# Designing a nanobody against an MmcQ/YjbR family protein

The target was an MmcQ/YjbR family DNA-binding protein from Planctomycetota, or possibly a single domain of it. The binder was a 113-residue nanobody.

Target sequence: MVRRLALAFPEAVESSHFDVADFRVRKKIFATIHPTGKSGALLRLGADQTSTLADSDPDTFKSAGGGVALIVQFARVGKAHYAHLIEQAWRAIAPKKALAARDARRGKT

Starting nanobody: EVQLVESGGGVVQPGGSLRLSCVASRIDIRYYYIAWYRQTPGNQRDWLATITNGGSTKYADSVKGRFTVSRDNAKNTVYLQMNSLRPEDTALYYCRDILNDYWGQGTLVTVSS

Backbone model:
Amino acid sequence: MVRRLALAFPEAVESSHFDVADFRVRKKIFATIHPTGKSGALLRLGADQTSTLADSDPDTFKSAGGGVALIVQFARVGKAHYAHLIEQAWRAIAPKKALAARDARRGKT
Amino acid sequence: EVQLVESGGGVVQPGGSLRLSCVASRIDIRYYYIAWYRQTPGNQRDWLATITNGGSTKYADSVKGRFTVSRDNAKNTVYLQMNSLRPEDTALYYCRDILNDYWGQGTLVTVSS
Repeated sequence: MVRRLALAFPEAVESSHFDVADFRVRKKIFATIHPTGKSGALLRLGADQTSTLADSDPDTFKSAGGGVALIVQFARVGKAHYAHLIEQAWRAIAPKKALAARDARRGKT
Repeated sequence: EVQLVESGGGVVQPGGSLRLSCVASRIDIRYYYIAWYRQTPGNQRDWLATITNGGSTKYADSVKGRFTVSRDNAKNTVYLQMNSLRPEDTALYYCRDILNDYWGQGTLVTVSS
């Protein structure tokens, strides 16, 4: 689920180090899968959203690093909800061309 | 596997300074977020400071203005400069790679007169 969602975004690539997967656009990480495979981080969702999620559903979401990262338990998060959050993470670092390519796909609905 | 090793802890008087180091191996800190936490007995680990992959820094209100996080990419090391130390800063200090959820083993800081 996570790997397929992350790699569907324009210019997204996977990098792996020592059983850790991270997903990048032009060397900037937007998502990770932790070594256990059961959880991962999403970046740049904003401190307000990160804290709101962690407070409302602490079994699924934890804030880390003072709100710079959201830790997500993959077995607990809804698929559609995770898909929305990982897109936000990707959008926070995606270059204009990648954003335009993604938005053009939506404009054809 | 990723390893983080803290050092530089010790005993200092109130008002003193210490510089902690977190040496990373098997990751390149230029691409990761490293944070400092501290823990007193019977309590959860408290977040103190974060340095992002771009070098931006963020601090908890309790240490803002007294603690500074920095890094040396050539040495793959993150630092915590602690100034104006108080007895309530006494704790076990950890660095954490928050993207991969790895923790160091900690370095003890004791602030007492």

The site lay mostly on the target's strands, where hydrophobic V20, I29, L43, A64 and V68 were joined by polar T32. Target loops contributed F18, H34, P35 and the glycines G65 and G66, whose lack of side chains left their backbone accessible.

The starting nanobody hydrogen-bonded to that glycine pair through framework residue Y37 and CDR2 residues T50 and K58. Its CDR1 set Y33 against target L43 and V68, while its CDR3 met the site with positions 98 to 102.

Every structure and every effect on binding described here was computed rather than measured. Each candidate added substitutions to the best nanobody so far, called the baseline, and was compared with it.

1. R96Y/N100L, both in CDR3, gave a predicted binder far tighter than the starting design and became the baseline. Leucine 100 lay against target V20 as asparagine had, but offered a better hydrophobic match. Tyrosine 96 only grazed target A64 and I71. Elsewhere, binder I98 gained a backbone hydrogen bond to target H34, and binder Y32 lost its bond to target D22. A less polar CDR3 may have suited the site, though neither substitution was tried alone.

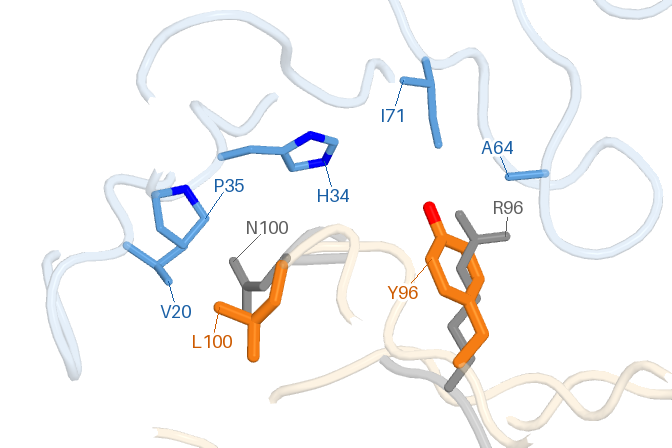
R96Y/N100L with target V20, H34, P35, A64 and I71, showing old side chains in gray, new ones in orange and target residues in blue. Each close-up shows one of several predicted models, with close polar atoms joined by dashes; the text follows the consensus of the predictions, so the two can differ.

2. D28H/I98Q, if tested, was expected to come out far behind the baseline, and was dropped. In CDR1, D28 had made no consistent contact, whereas I98 in CDR3 had rested on target A64. The candidate could not be placed reliably on the target, leaving no new contacts to inspect. Losing a hydrophobic side chain at 98 was a plausible cause, but D28H could also have contributed.

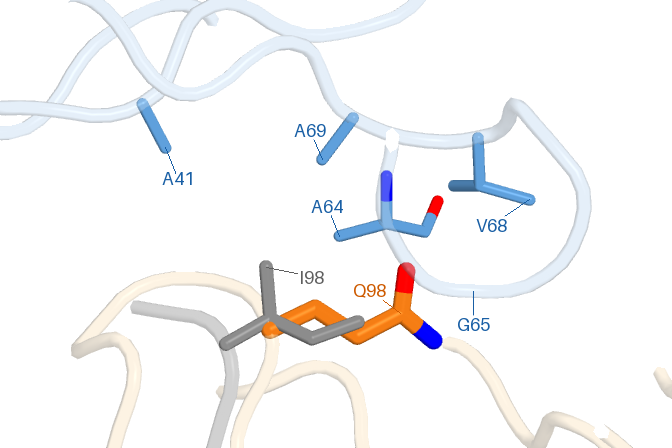
I98Q with target A41, A64, G65, V68 and A69.

3. Adding Y33E/T50V was predicted to make binding far weaker, so the baseline stayed. Glutamate 33 scarcely reached target L43 and V68, where the tyrosine had packed, and brought a charge to a hydrophobic patch. Valine 50 still touched target G65 but lacked threonine's hydroxyl, and the hydrogen bond to that backbone disappeared. Either loss could have mattered.

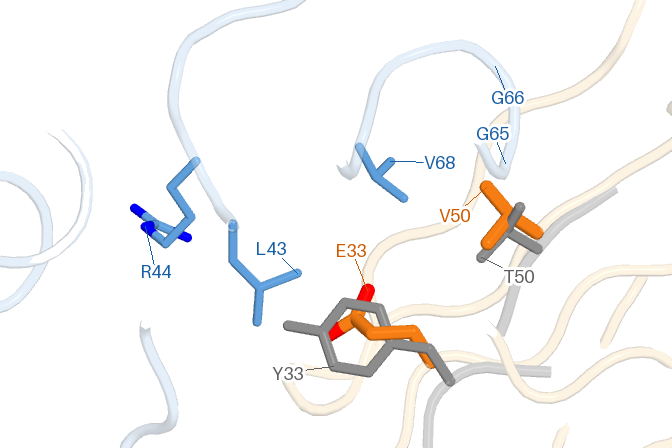
Y33E/T50V beside target L43, R44, G65, G66 and V68.

4. With R26I/D101Y, predicted binding stayed about the same, and the pair was not kept. Isoleucine 26 in CDR1 met target F18, as arginine had. Aspartate 101 had touched target H34, while tyrosine also spread over target V20, T32 and I33 and hydrogen-bonded to T32 and the backbone of A41. Other contacts vanished, including binder Y33 on target L43 and binder I98's bond to target H34, so gains and losses may have cancelled.

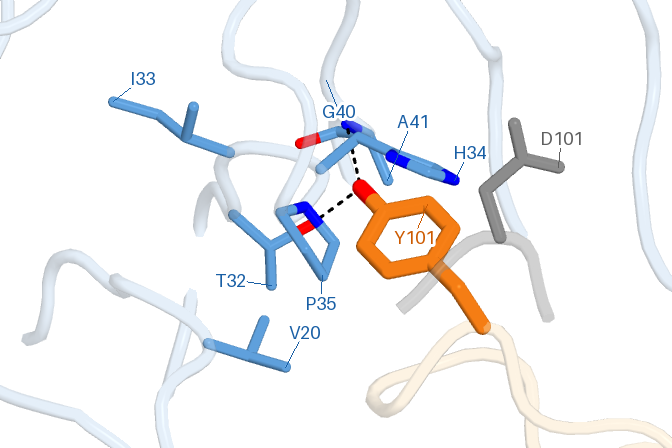
D101Y among target V20, T32, I33, H34, P35, G40 and A41.

5. L99H left the modelled binder looser than the baseline and was discarded. The leucine in CDR3 had lain against target T32 and L43, and histidine kept only T32. Its polar ring was probably a poorer partner for the hydrocarbon side chain of target L43.

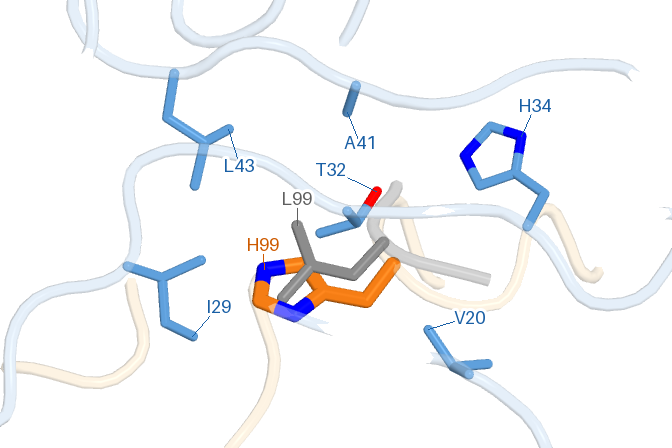
L99H with target V20, I29, T32, H34, A41 and L43.

6. In a test, Y32F/L100D was expected to fall behind the baseline, which was retained. Phenylalanine 32 in CDR1 leaned on target H17 just as tyrosine had. Aspartate 100 formed a hydrogen bond to that histidine but gave up leucine's packing on target V20. The new bond may not have repaid the lost hydrophobic contact, although removing the hydroxyl at 32 could also have had a cost.

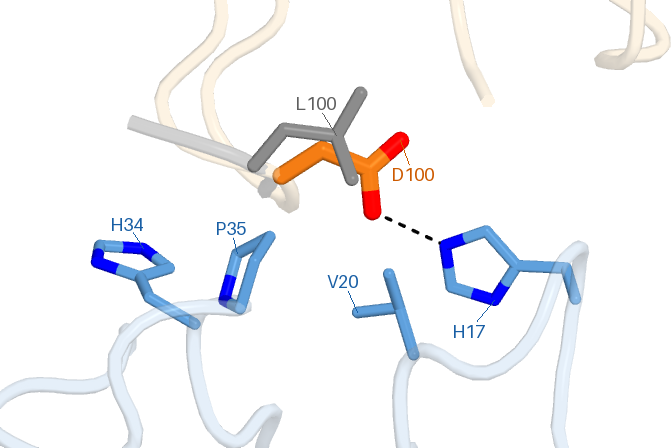
L100D near target H17, V20, H34 and P35.

7. Introducing A35P was predicted to weaken binding, and it was set aside. Alanine 35, at the end of CDR1, had only brushed target G65. Proline pressed closer, and binder I98 picked up target A69, so the contacts did not explain the decline. Proline restricts the backbone and removes an amide hydrogen, which might have strained the nanobody itself.

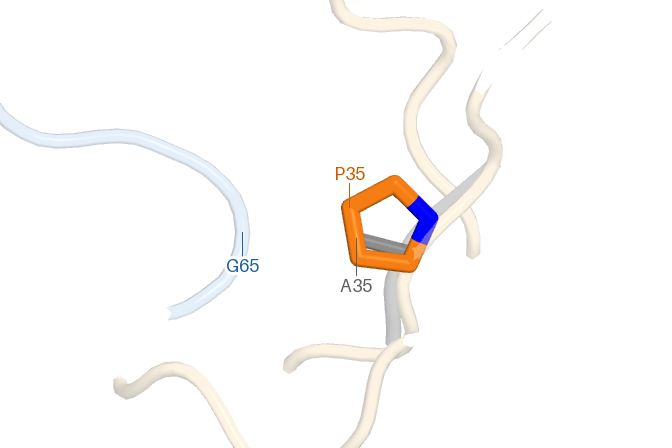
A35P next to target G65.

8. With K58Y/Y96R, computed binding went down, so the baseline stood. Tyrosine 58 traded lysine's hydrogen bond to the backbone of target G66 for packing on target V68. Position 96 returned to its original arginine, and several shifts from the first candidate reversed: binder Y32 regained target D22, and binder I98 lost its bond to target H34. This suggested that position 96 influenced how the loops sat, though its effect on binding could not be separated from that of K58Y.

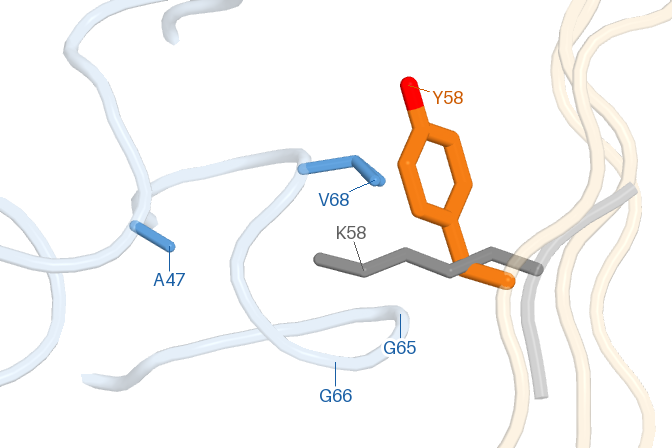
K58Y with target A47, G65, G66 and V68.

9. I98F/L99Q gave a predicted binder far looser than the baseline and was dropped. Phenylalanine 98 extended beyond target A64 to G65, V68 and A69, but glutamine 99 lost target L43, and binder T50 stopped packing on target G65. The ring may have crowded its surroundings, the polar amide may have suited its site poorly, or both.

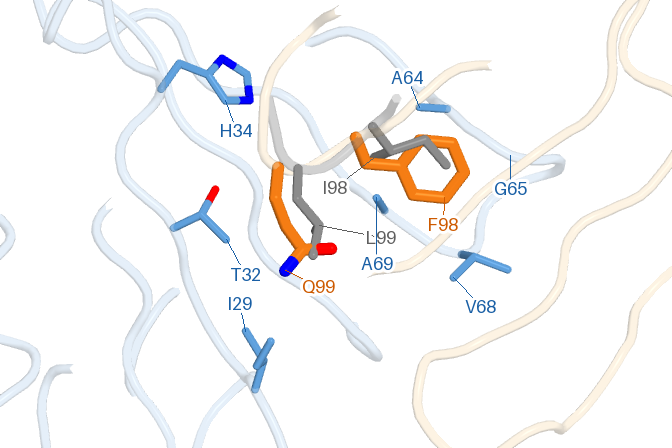
I98F/L99Q among target I29, T32, H34, A64, G65, V68 and A69.

10. L99F, if tested, was expected to come out ahead, and it joined R96Y/N100L in the baseline. Phenylalanine preserved leucine's contacts with target T32 and L43 and also reached target I29. As the only substitution, it earned the credit, most likely because a larger nonpolar side chain covered these strands more fully.

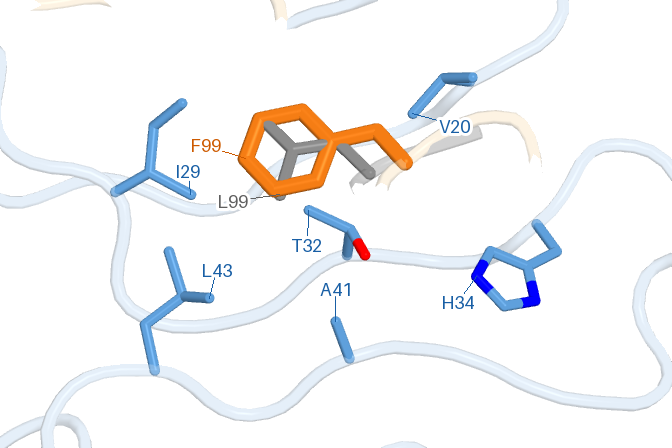
L99F with target V20, I29, T32, H34, A41 and L43.

11. Adding Y33R was predicted to make binding far weaker, and it was rejected. Tyrosine had covered target L43 and V68, while arginine yielded no dependable model of the complex. Together with the earlier glutamate candidate, this suggested that the patch was a poor home for a charge of either sign.

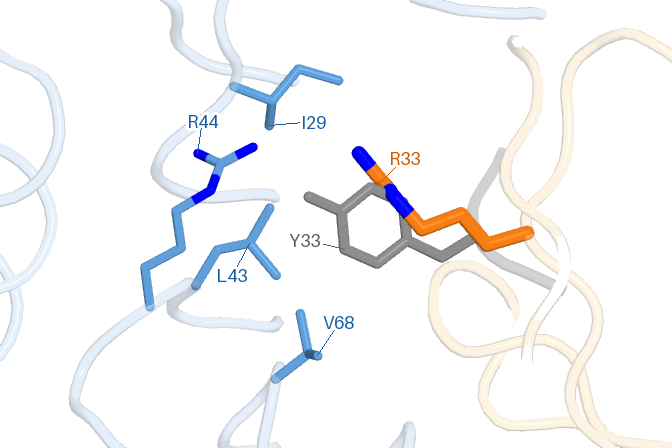
Y33R beside target I29, L43, R44 and V68.

12. With F99Q, predicted binding went down, so phenylalanine stayed. Glutamine held on to target T32 but lost target I29 and L43. Like histidine before it, this polar side chain kept only the polar partner, implying that the hydrophobic contacts were what made position 99 valuable.

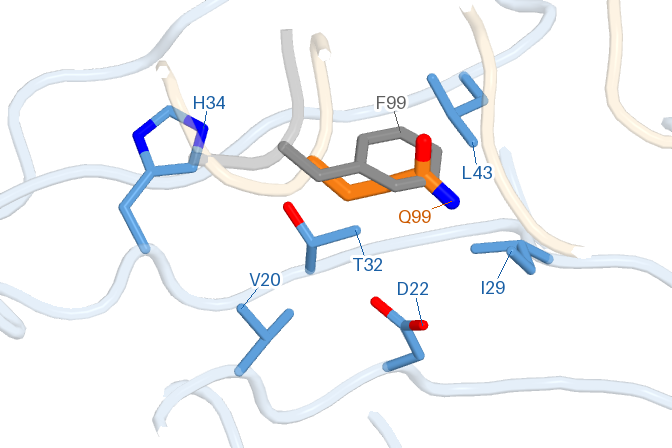
F99Q with target V20, D22, I29, T32, H34 and L43.

13. Y31L/I98L left the modelled binder far looser than the baseline and was not kept. Leucine 31 in CDR1 still met target H17, and leucine 98 retained isoleucine's contacts while adding target G65. The losses came elsewhere: binder Y32 exchanged its hydrogen bond to the backbone of target H17 for simple packing, and binder T50 left target V68. Altered side-chain shapes may have shifted the loops, but these modest changes hardly accounted for so large a drop.

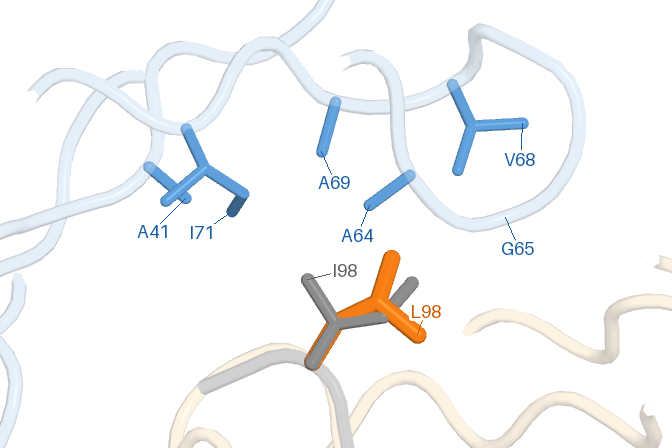
I98L near target A41, A64, G65, V68, A69 and I71.

14. In a test, I27L was expected to trail the baseline, and it was discarded. Both side chains at this CDR1 position rested on target F18, so the contacts offered no explanation. Isoleucine branches closer to the backbone than leucine does, which might have mattered for the shape of the loop.

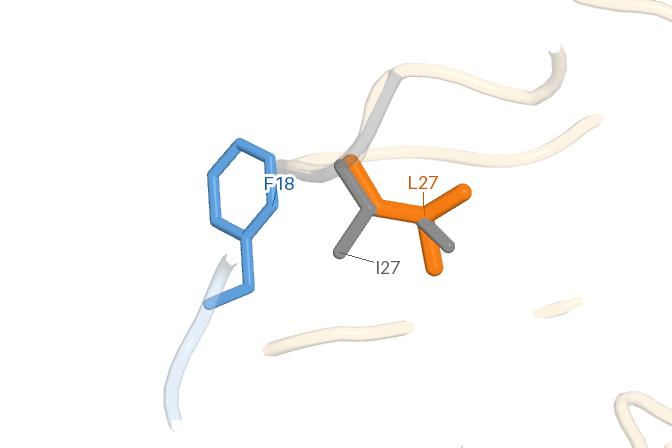
I27L next to target F18.

15. Adding I27V/D101E was predicted to make binding tighter, and both entered the baseline. Valine 27, branched like isoleucine, stayed on target F18. Glutamate 101, one carbon longer than aspartate, kept target H34, reached target I71 and hydrogen-bonded to target S39. Binder F99 gained target A41, and the backbone bond to target H34 passed from binder I98 to L100. Glutamate's reach was an appealing explanation, but neither substitution was isolated.

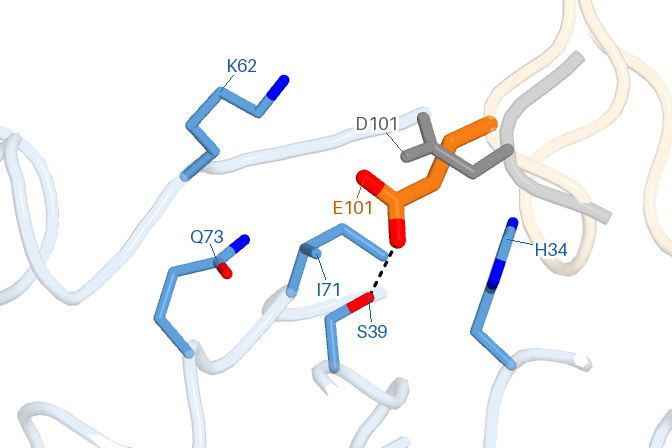
D101E among target H34, S39, K62, I71 and Q73.

16. With Y33V, computed binding fell, and tyrosine was retained. Valine lost target L43 and only skimmed target V68. Being hydrophobic was apparently not enough here, and the position seemed to need the length and broad face of the ring.

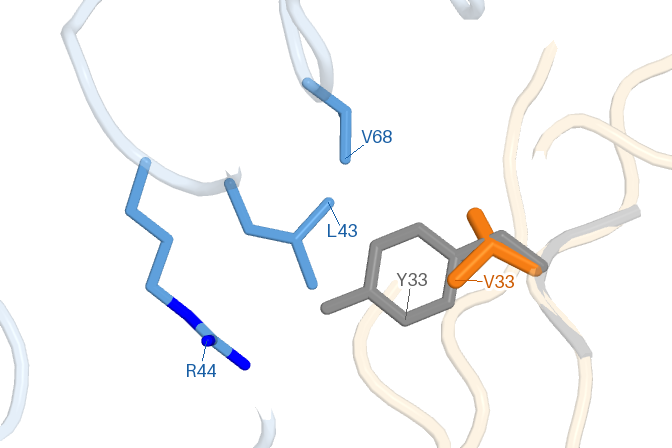
Y33V beside target L43, R44 and V68.

17. F99N gave a predicted binder far looser than the baseline and was dropped. Phenylalanine had spanned target I29, T32, A41 and L43, whereas the asparagine candidate had no trustworthy bound arrangement. A short, polar amide probably could neither fill that space nor match its chemistry.

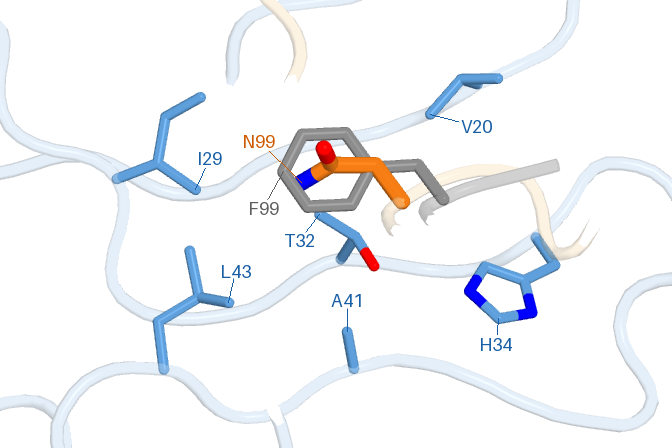
F99N with target V20, I29, T32, H34, A41 and L43.

The best design overall carried I27V/R96Y/L99F/N100L/D101E. It was predicted to bind far better than the starting nanobody, and its interface was modelled with confidence.

Final nanobody: EVQLVESGGGVVQPGGSLRLSCVASRVDIRYYYIAWYRQTPGNQRDWLATITNGGSTKYADSVKGRFTVSRDNAKNTVYLQMNSLRPEDTALYYCYDIFLEYWGQGTLVTVSS

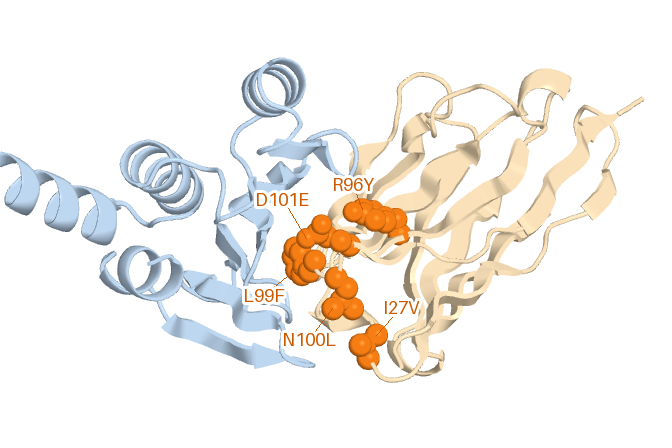
The whole final complex, with the target in pale blue, the binder in pale orange and side chains that differ from the start as orange spheres.

The predictions favored a binder that covered the target's hydrophobic strands with large, uncharged side chains. The clearest evidence was for two aromatic residues: phenylalanine at binder position 99, over target I29, T32, A41 and L43, and tyrosine at position 33, over target L43 and V68. Less certainly, because they arrived in pairs, the favored CDR3 residues included tyrosine at 96, leucine at 100 against target V20 and P35, and glutamate at 101 reaching target S39.

Around that core, the favored binder kept isoleucine at 98 against target A64, although its replacements were only tried in pairs. It had a side chain branched near the backbone at 27, against target F18. Its Y37, W47, T50 and K58 hydrogen-bonded to the backbone of the target's G65 and G66 loop.

The predictions argued against polar residues at binder position 99, charged or small ones at 33, proline at 35 and leucine at 27. Candidates that gave up hydrogen bonds to the glycine loop also fared worse. Extra contacts alone were no guarantee of tighter predicted binding, and matching each side chain's size and polarity to the surface beneath it appeared to matter more.